User: Which two sequences are we starting from?

Model: The target is a flavin reductase from Micromonospora.

Target: MADAVIHAPTRPTWLCRACGSPWPCLTRKRQLKVLFQCDAVRMRRHLVRYLADASADLGESSTRQLTERLLGWCDRPLPRPP

The binder is a nanobody, and this is the first baseline.

Starting binder: EVQLVESGGGLVQPGGSLRLSCAASGRTSGIITMGWYRQAPGKGRELVAGIDVGEGGTGYADSVKGRFTISRDNAKNTLYLQMNSLRPEDTAVYYCAFEESGGPSSDHAFFDYWGQGTLVTVSS

In silico complex, binder last:
Amino acid sequence: MADAVIHAPTRPTWLCRACGSPWPCLTRKRQLKVLFQCDAVRMRRHLVRYLADASADLGESSTRQLTERLLGWCDRPLPRPP
Amino acid sequence: EVQLVESGGGLVQPGGSLRLSCAASGRTSGIITMGWYRQAPGKGRELVAGIDVGEGGTGYADSVKGRFTISRDNAKNTLYLQMNSLRPEDTAVYYCAFEESGGPSSDHAFFDYWGQGTLVTVSS
Repeated sequence: MADAVIHAPTRPTWLCRACGSPWPCLTRKRQLKVLFQCDAVRMRRHLVRYLADASADLGESSTRQLTERLLGWCDRPLPRPP
Repeated sequence: EVQLVESGGGLVQPGGSLRLSCAASGRTSGIITMGWYRQAPGKGRELVAGIDVGEGGTGYADSVKGRFTISRDNAKNTLYLQMNSLRPEDTAVYYCAFEESGGPSSDHAFFDYWGQGTLVTVSS
């Protein structure tokens, strides 16, 4: 896949449009850390806007897991590229 | 809905400066982020500078911090990138990109709009 897109999620699957990984993918996480200067509060505030839509699309049976997926990484260092 | 046109690229010597512009037209009311990405030959696109429209904060990749400044002029619908102290490794095609929220009923969580790119070459 070309790297021409922002690594945006597709709905209703919430896979990354560019790489196919569950969104947010590692590339998008790196972009967000740049955009918000690693400020976890600001990143979570930005991402929480998607939580309701993702929960509705993927089913609400695992809200804790979905919250961890979308928001839980914001205050942690990201894995180094291989 | 949103059309982006970059300008301001060119050939410049190391240590020089350039100012890139991204003129936006169309409906911009739903835009949530704006950014400059660059793509060097044989590499992927990387976000070098971005603005969060909601809170107005800016962010920069470590490789450009202190040298590049992103700004916008809301009256002109224009995004800028001031690039100072340019280095050969800054050579790339620079793209502006806007993200628009898709809204509650959209098939997309958000939409991304891209310009055609403007080439910056830093070479002696």

User: Where does the binder sit?

Model: On a mostly helical face of the target. Leu35 and Phe36 offer grease, Arg28, Arg42, Arg45 and Arg49 offer positive charge, and a loop from Val5 to Arg17 runs alongside. The binder's CDR3 meets that loop through Ala109, Phe110 and Asp112, while its Glu99 pairs with the target's Arg28 and its Glu55 with Arg45. Every structure and every verdict here is computed from a modelled interface; nothing has been measured.

User: Take G50H and I51T in CDR2 with F98M and G103E in CDR3. Does the binder become less sticky toward the target?

Model: Yes, much less sticky, by prediction, so the baseline stays. The four original residues only graze the target, at Leu35, Ile6 and Arg11. With the swaps, the model settles on no reliable docking. Bulk replacing two glycines may disturb the loops, but the four swaps can't be separated.

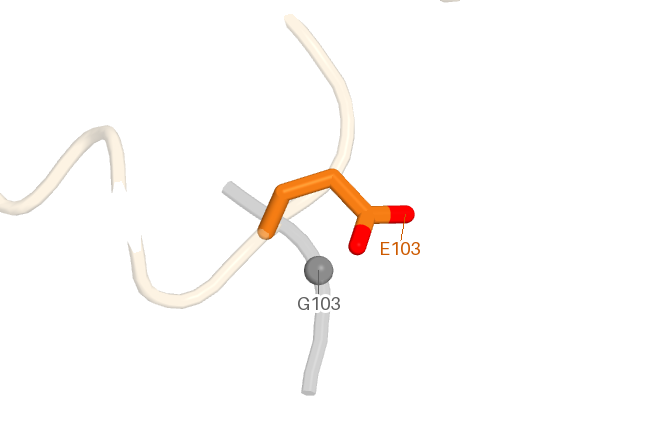
G103E, with the old side chain in gray and the new one in orange; no target residue, which would be blue, is close enough to be drawn. Here and below, any dashes link polar atoms that lie close in one sampled model; only those that persist from model to model count as bonds in the text.

User: Next, I51M and E55D in CDR2 with E99Q and D112Q in CDR3. Does the binder hold on any differently?

Model: Yes, it is predicted to lose hold badly, and the baseline stays. Glu55, Glu99 and Asp112 form salt bridges with the target's Arg45, Arg28 and Arg17. E55D keeps its charge, but the two glutamines are neutral, so lost charge pairing is a likely cause. No swap is tested alone, and the candidate has no dependable pose.

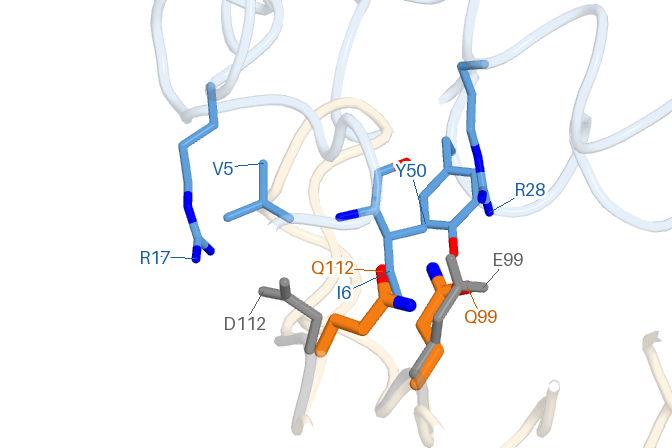
E99Q and D112Q laid onto the earlier pose, near the target's Arg17, Arg28, Ile6 and Tyr50.

User: Now one swap, A97G, at the base of CDR3. Stronger binder, weaker binder, or no change?

Model: Weaker binder, by a wide margin in the prediction; the baseline stays. Ala97 only brushes the target's Ile6, so lost contact hardly accounts for the size of the drop. Glycine is more flexible, which may loosen the loop. Here the blame does fall on one swap.

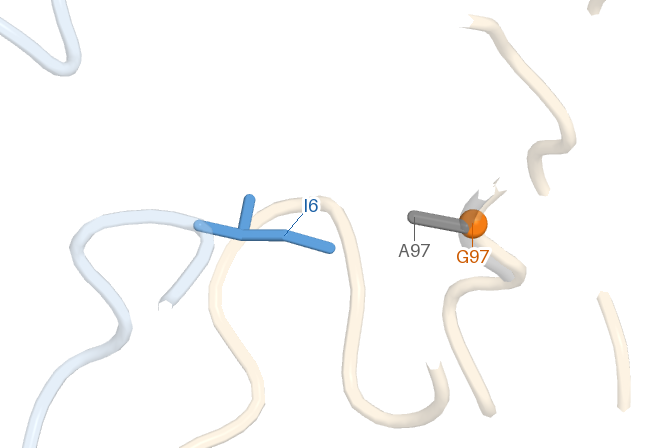
A97G laid onto the earlier pose, beside the target's Ile6.

User: G50S and E55T in CDR2, plus E99R and D112G in CDR3. Less sticky?

Model: Yes, far less sticky, as modelled, and the baseline stays. All three acids that pair with target arginines are gone, and E99R puts a positive charge where Glu99 had faced the positive Arg28. Repulsion there probably adds to the lost pairings, though the group can't be split. Again the docking is unresolved.

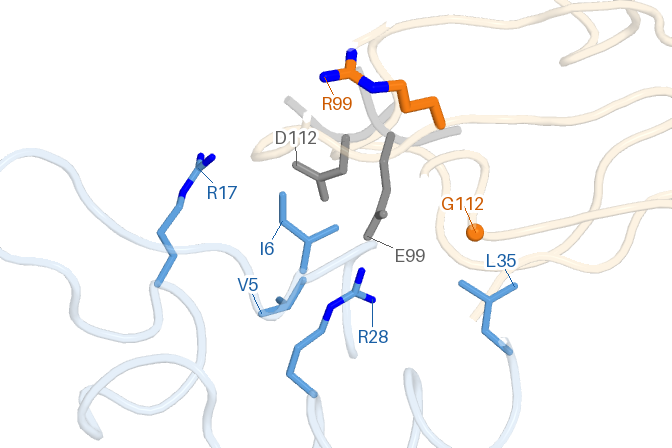
E99R and D112G, near the target's Arg17, Arg28 and Ile6.

User: G59E at the end of CDR2 and S106P in CDR3. Does the binder hold on any differently?

Model: Yes, it is expected to hold on far less well, so the baseline stays. Gly59 lies lightly against the target's Val34, Leu35 and Gln37, and Ser106 against Arg11. A larger, charged side chain may not fit beside Val34 and Leu35, but proline could equally upset CDR3. The model gives no trustworthy pose to decide between them.

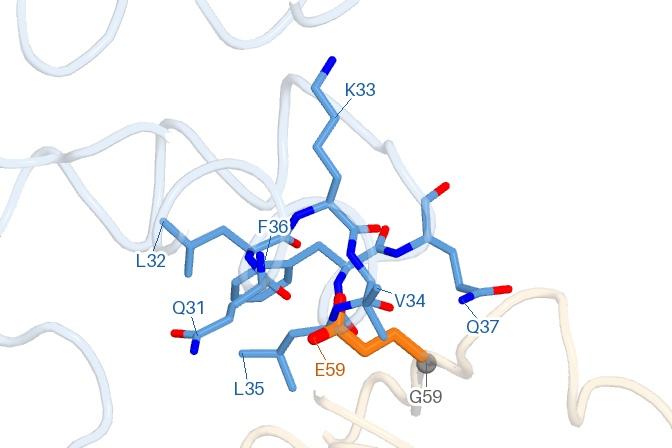
G59E laid onto the earlier pose, near the target's Val34, Leu35 and Gln37.

User: S105G and F111R, both in CDR3. Which bin?

Model: Stronger binder, by a large predicted margin, and this candidate becomes the baseline. Neither position has a steady target contact before or after, so the contacts don't explain the gain directly. Changes appear elsewhere: the binder's Tyr37 now rests on Val5, and the backbones of Gly57 and Thr58 hydrogen-bond to the target's Arg42, while Phe110 leaves Tyr50. Which swap matters is unknown.

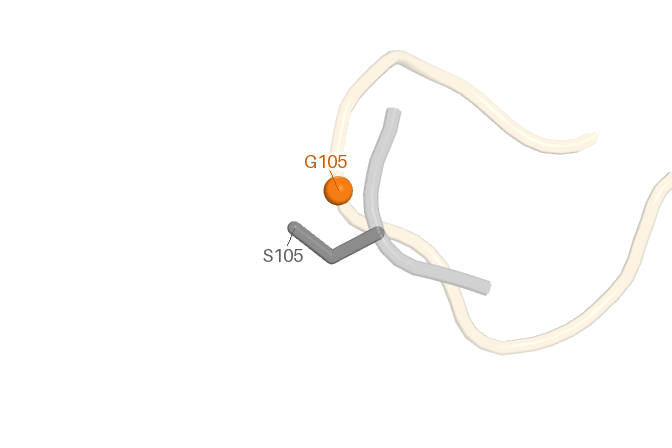
S105G, with no target residue close enough to be drawn.

User: On that new baseline, G59Y in CDR2 with G103K, A109W and F110Y in CDR3. Less sticky?

Model: Yes, much less sticky, the prediction says; the baseline stays. Ala109 fits against the target's Pro9, Arg11 and Trp14, and Phe110 against Ile6, Ala8, Pro9 and Arg17. Tryptophan at 109 and tyrosine at 59 are both far larger than what they replace, so crowding is plausible. With the pose lost, no single swap can be blamed.

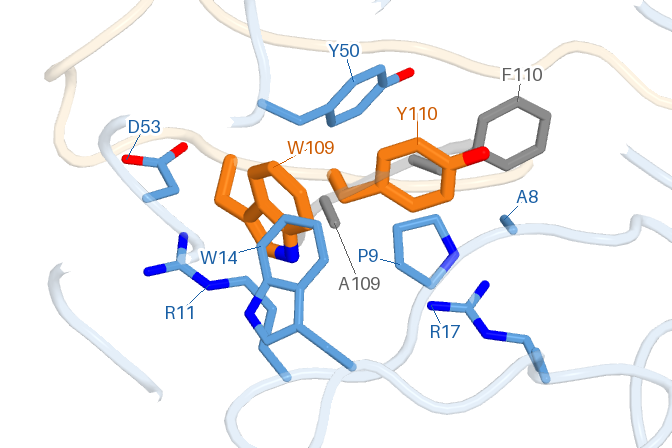
A109W and F110Y, near the target's Pro9, Arg11, Trp14 and Arg17.

User: I32V in CDR1 and H108G in CDR3. Does the binder hold on any differently?

Model: Not really; the predicted hold is about the same, and the baseline stays. Ile32 touches the target's His46 and Arg49, and the shorter valine keeps only His46. Position 108 grazes Arg11 either way. Phe110 picks up Arg11 and Trp14 as Ala109 gives up Pro9 and Arg11, so gains and losses may roughly cancel.

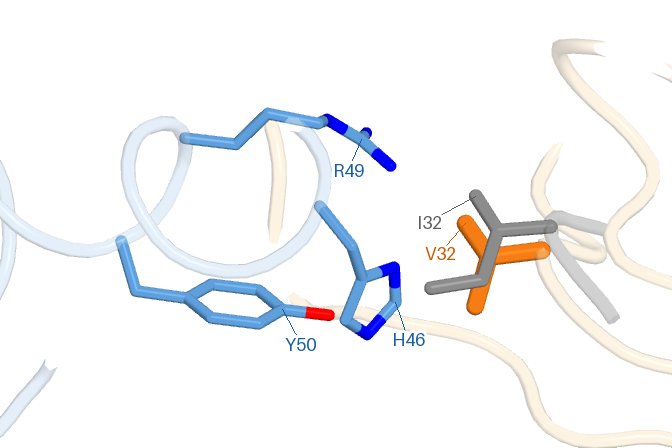
I32V, near the target's His46, Arg49 and Tyr50.

User: Four in CDR3: S101H, G105S, S106R and A109G. Which bin?

Model: Weaker binder, plainly though not drastically, by prediction; the baseline stays. His101 does well locally, resting on the target's Arg49 and Tyr50 and hydrogen-bonding to Asp53, where Ser101 only grazed the first two. But Gly109 loses Ala109's contacts with Pro9, Arg11 and Trp14. That loss may outweigh the gain, although the other swaps could contribute.

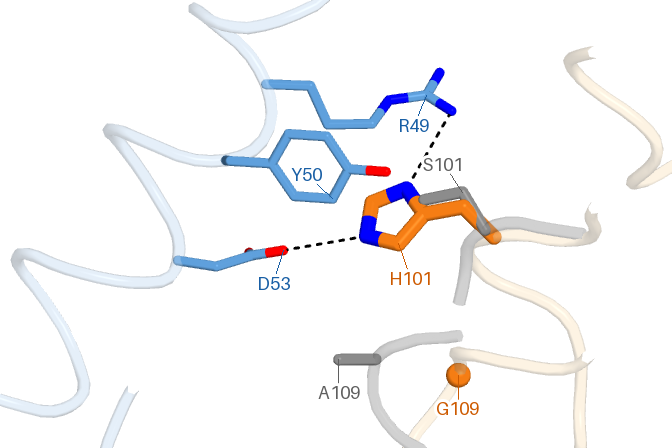
S101H and A109G, with the old binder laid onto the new pose, near the target's Arg49, Tyr50 and Asp53.

User: E55D, G57D and G59I in CDR2, with D112Q in CDR3. Less sticky?

Model: Yes, far less sticky, as computed, and the baseline stays. Gln112 can't keep Asp112's salt bridge with the target's Arg17, a likely part of the loss. Gly57's backbone bond to Arg42 and Gly59's snug spot by Leu35 are also put at risk by bulkier residues. The model finds no firm docking, so the shares stay unknown.

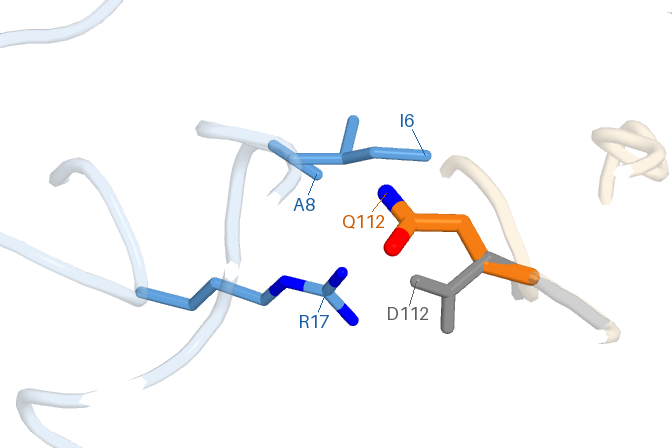
D112Q laid onto the earlier pose, near the target's Ile6, Ala8 and Arg17.

User: S101Y alone, in CDR3. Does the binder hold on any differently?

Model: Yes, it is predicted to hold on better, and this candidate becomes the baseline. Ser101 barely reached the target's Arg49 and Tyr50; Tyr101 lies firmly against both. Its broad aromatic ring probably supplies the surface that serine lacks. Ala109 and Phe110 also gain Tyr50, while giving up Arg11 and Arg17 respectively. The credit belongs to this one swap.

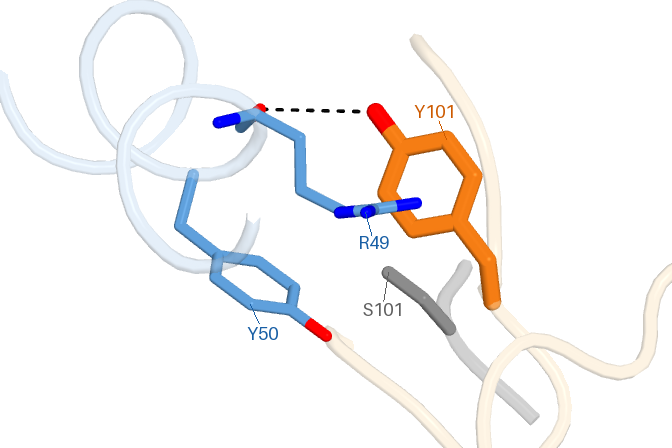
S101Y, near the target's Arg49 and Tyr50.

User: Now Y101T, S106R, F110N and D112Y, all in CDR3. Which bin?

Model: Weaker binder, by a large predicted margin; the baseline stays. Thr101 has no steady contact, and Asn110 keeps the target's Tyr50 but loses Ile6, Ala8 and Pro9. Tyr112 touches Ile6 and Ala8 without the salt bridge to Arg17. Losing aromatic surface and a charge pair together is a reasonable explanation, with no way to rank them.

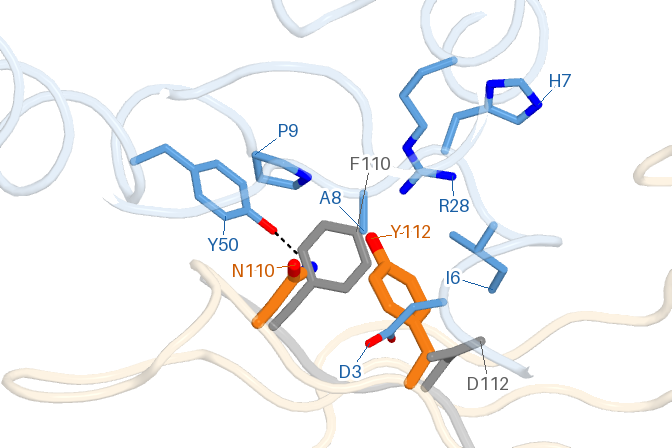
F110N and D112Y, near the target's Ile6, Ala8, Pro9 and Tyr50.

User: T33I in CDR1, E55D in CDR2, and S106R with F110Y in CDR3. Less sticky?

Model: No, stickier, by prediction, and this candidate becomes the baseline. Ile33 adds the target's His46 to Leu35, perhaps because it is greasier and larger than threonine. Asp55 pairs with Arg42 instead of Arg45. Tyr110 sits on Ala8 and Arg17, having left Ile6, Pro9 and Tyr50, and Arg106 has no steady contact. His108 gains hydrogen bonds to Arg11, through its backbone, and to Asp53. The gain belongs to the set, not to any one swap.

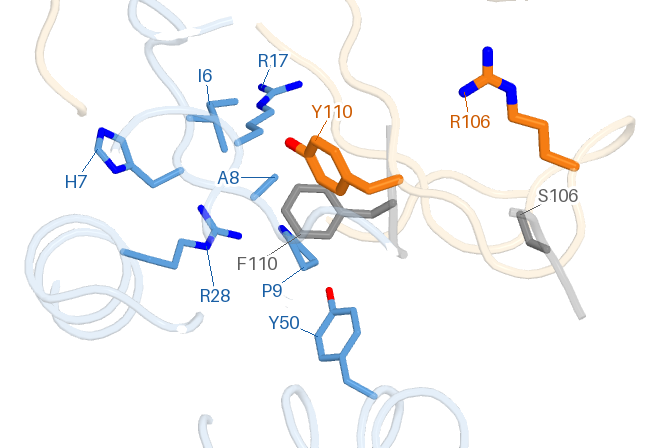
S106R and F110Y, near the target's Ala8, Pro9, Arg17 and Tyr50.

User: Y101L and Y110R in CDR3. Does the binder hold on any differently?

Model: Yes, it is modelled as holding on far less well, so the baseline stays. Leu101 still covers the target's Arg49 and Tyr50 but drops Tyr101's hydrogen bond to Asp53. Arg110 lands near Arg28, and like charges repel, which may hurt. Ala109 regains Pro9, Arg11 and Trp14, evidently not enough to compensate.

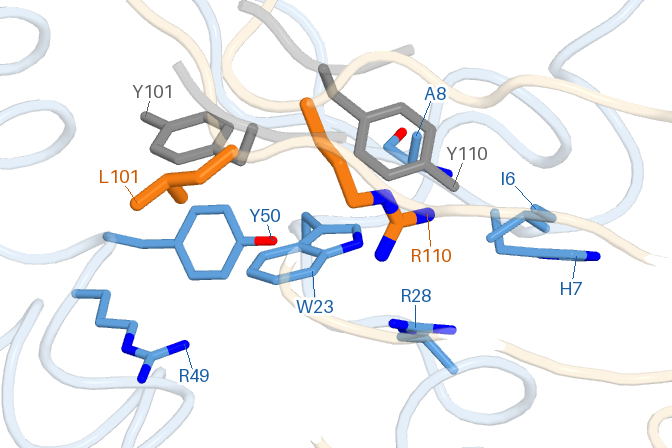
Y101L and Y110R, near the target's Arg28, Arg49, Tyr50 and Ala8.

User: I33V in CDR1, with E99L, Y110H and D112V in CDR3. Which bin?

Model: Weaker binder, and by a lot, the prediction says; the baseline stays. Glu99 and Asp112 each touch the target's Ile6 while pairing with Arg28 and Arg17. Leucine and valine could still offer grease to Ile6, but neither can answer an arginine's charge, a likely cause. The docking is too uncertain to say more.

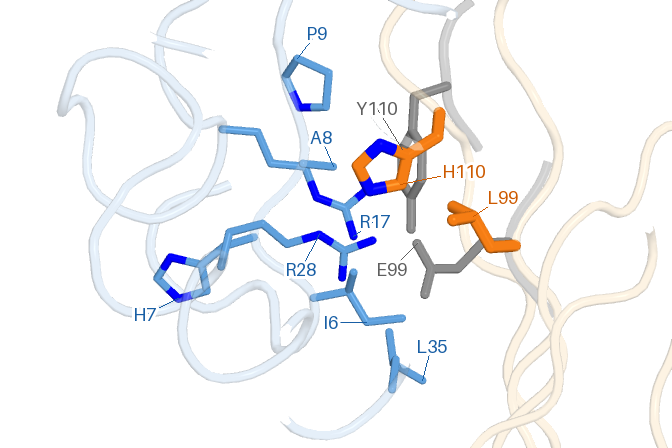
E99L and Y110H laid onto the earlier pose, near the target's Arg28, Arg17, Ile6 and Ala8.

User: I32L in CDR1, D52Y in CDR2, and A97S with Y101L in CDR3. Less sticky?

Model: Yes, much less sticky, as predicted, and the baseline stays. Tyr52 actually gains, keeping the target's Phe36 and adding His46 and Arg49. Against that, Leu101 loses Arg49 and the bond to Asp53, Leu32 only skims its neighbours, and Gly57 loses its bond to Arg42. The new contacts perhaps come at the expense of the old ones.

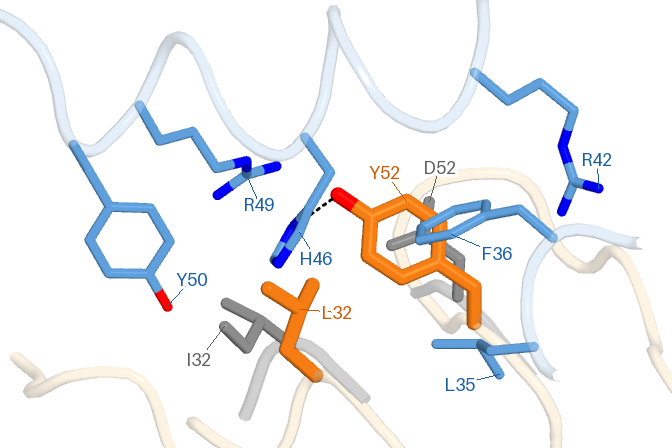
I32L and D52Y, near the target's Phe36, His46 and Arg49.

User: G50L, D55E and G57H in CDR2, with Y101Q in CDR3. Does the binder hold on any differently?

Model: Yes, it is expected to lose hold heavily; the baseline stays. The whole pose shifts. Leu50 gains the target's Gln31 and Leu35, and Glu55 pairs with Arg45 rather than Arg42. But Gln101 keeps only Arg49, losing Tyr50 and Asp53, and the backbone bonds from 57 and 58 to Arg42 vanish. Bulk at two former glycines may be what moves the binder.

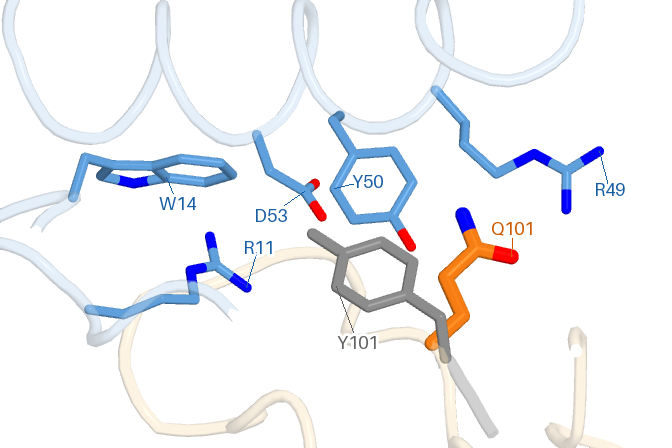
Y101Q, near the target's Arg49, Tyr50 and Asp53.

User: T58S in CDR2 and E99R in CDR3. Which bin?

Model: Weaker binder, by a wide predicted margin, so the baseline stays. Thr58 reaches the target's Arg42 through its backbone, and serine is a mild change. E99R reverses the charge facing Arg28, so it is the likelier culprit, though not proven alone. The model no longer offers a clear pose.

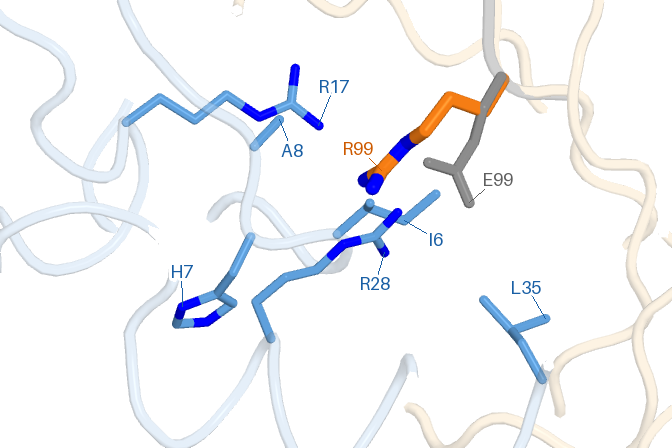
E99R laid onto the earlier pose, near the target's Arg28, Arg17 and Ile6.

User: Last, G57S in CDR2 and E99S in CDR3. Less sticky?

Model: Yes, far less sticky, by prediction, and the baseline stays. Ser99 is neutral and short, so it probably gives up both the salt bridge with the target's Arg28 and the contact with Ile6. Gly57, whose backbone bonds to Arg42, changes too, so the blame is shared, and the docking is again unclear.

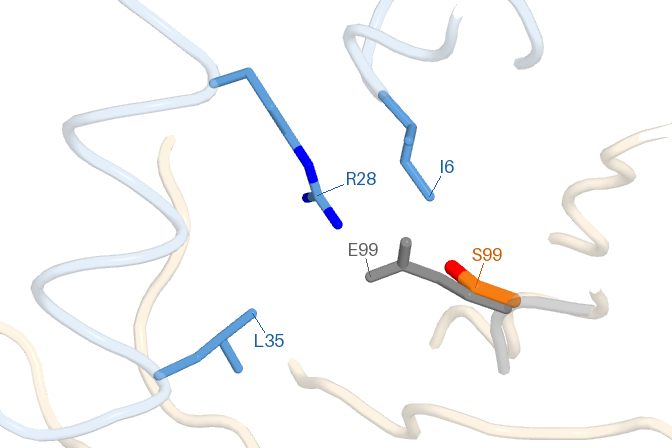
E99S, near the target's Arg28, Ile6 and Leu35.

User: So which design ends up best?

Model: The candidate with T33I, E55D, S106R and F110Y, which also carries S105G, F111R and S101Y. It is predicted to bind far better than the starting design.

Final binder: EVQLVESGGGLVQPGGSLRLSCAASGRTSGIIIMGWYRQAPGKGRELVAGIDVGDGGTGYADSVKGRFTISRDNAKNTLYLQMNSLRPEDTAVYYCAFEEYGGPGRDHAYRDYWGQGTLVTVSS

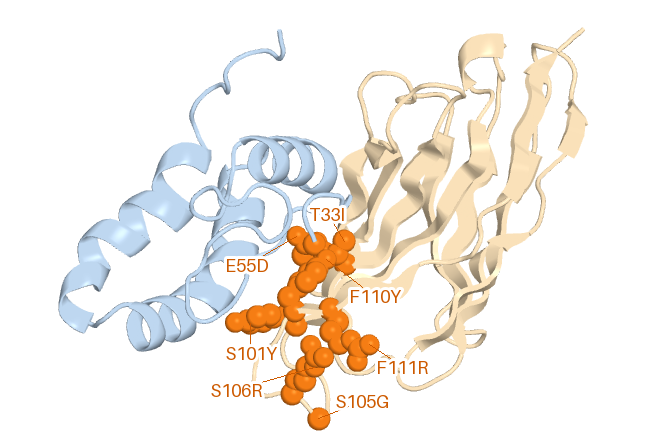
The whole final complex, with the target in pale blue, the binder in pale orange, and the side chains that differ from the start as orange spheres.

User: What does this target want from a binder?

Model: The predictions favor acids facing its arginines: Glu99 for Arg28, Asp112 for Arg17, and an acid at 55 for Arg42 or Arg45. Every candidate that replaces Glu99 or Asp112 falls far behind, though always with other swaps present. At 55, both aspartate and glutamate appear in strong designs.

Position 101 wants a tyrosine, for Arg49, Tyr50 and Asp53. That gain is isolated; threonine, leucine and glutamine there all come with large losses, in company. Around Leu35, greasy side chains suit positions 33 and 47. Position 110 does well with phenylalanine or tyrosine, while asparagine, arginine and histidine appear only in losing sets.

Keep Ala97, the one residue whose replacement fails on its own. Be wary of replacing Gly50, Gly57 or Gly59, or of changing Ala109 to tryptophan or glycine, since every such set loses. S105G with F111R helps greatly as a pair, for reasons the contacts don't show. And a new contact is no guarantee: Tyr52 and Leu50 both gain some in candidates that are predicted to bind far worse.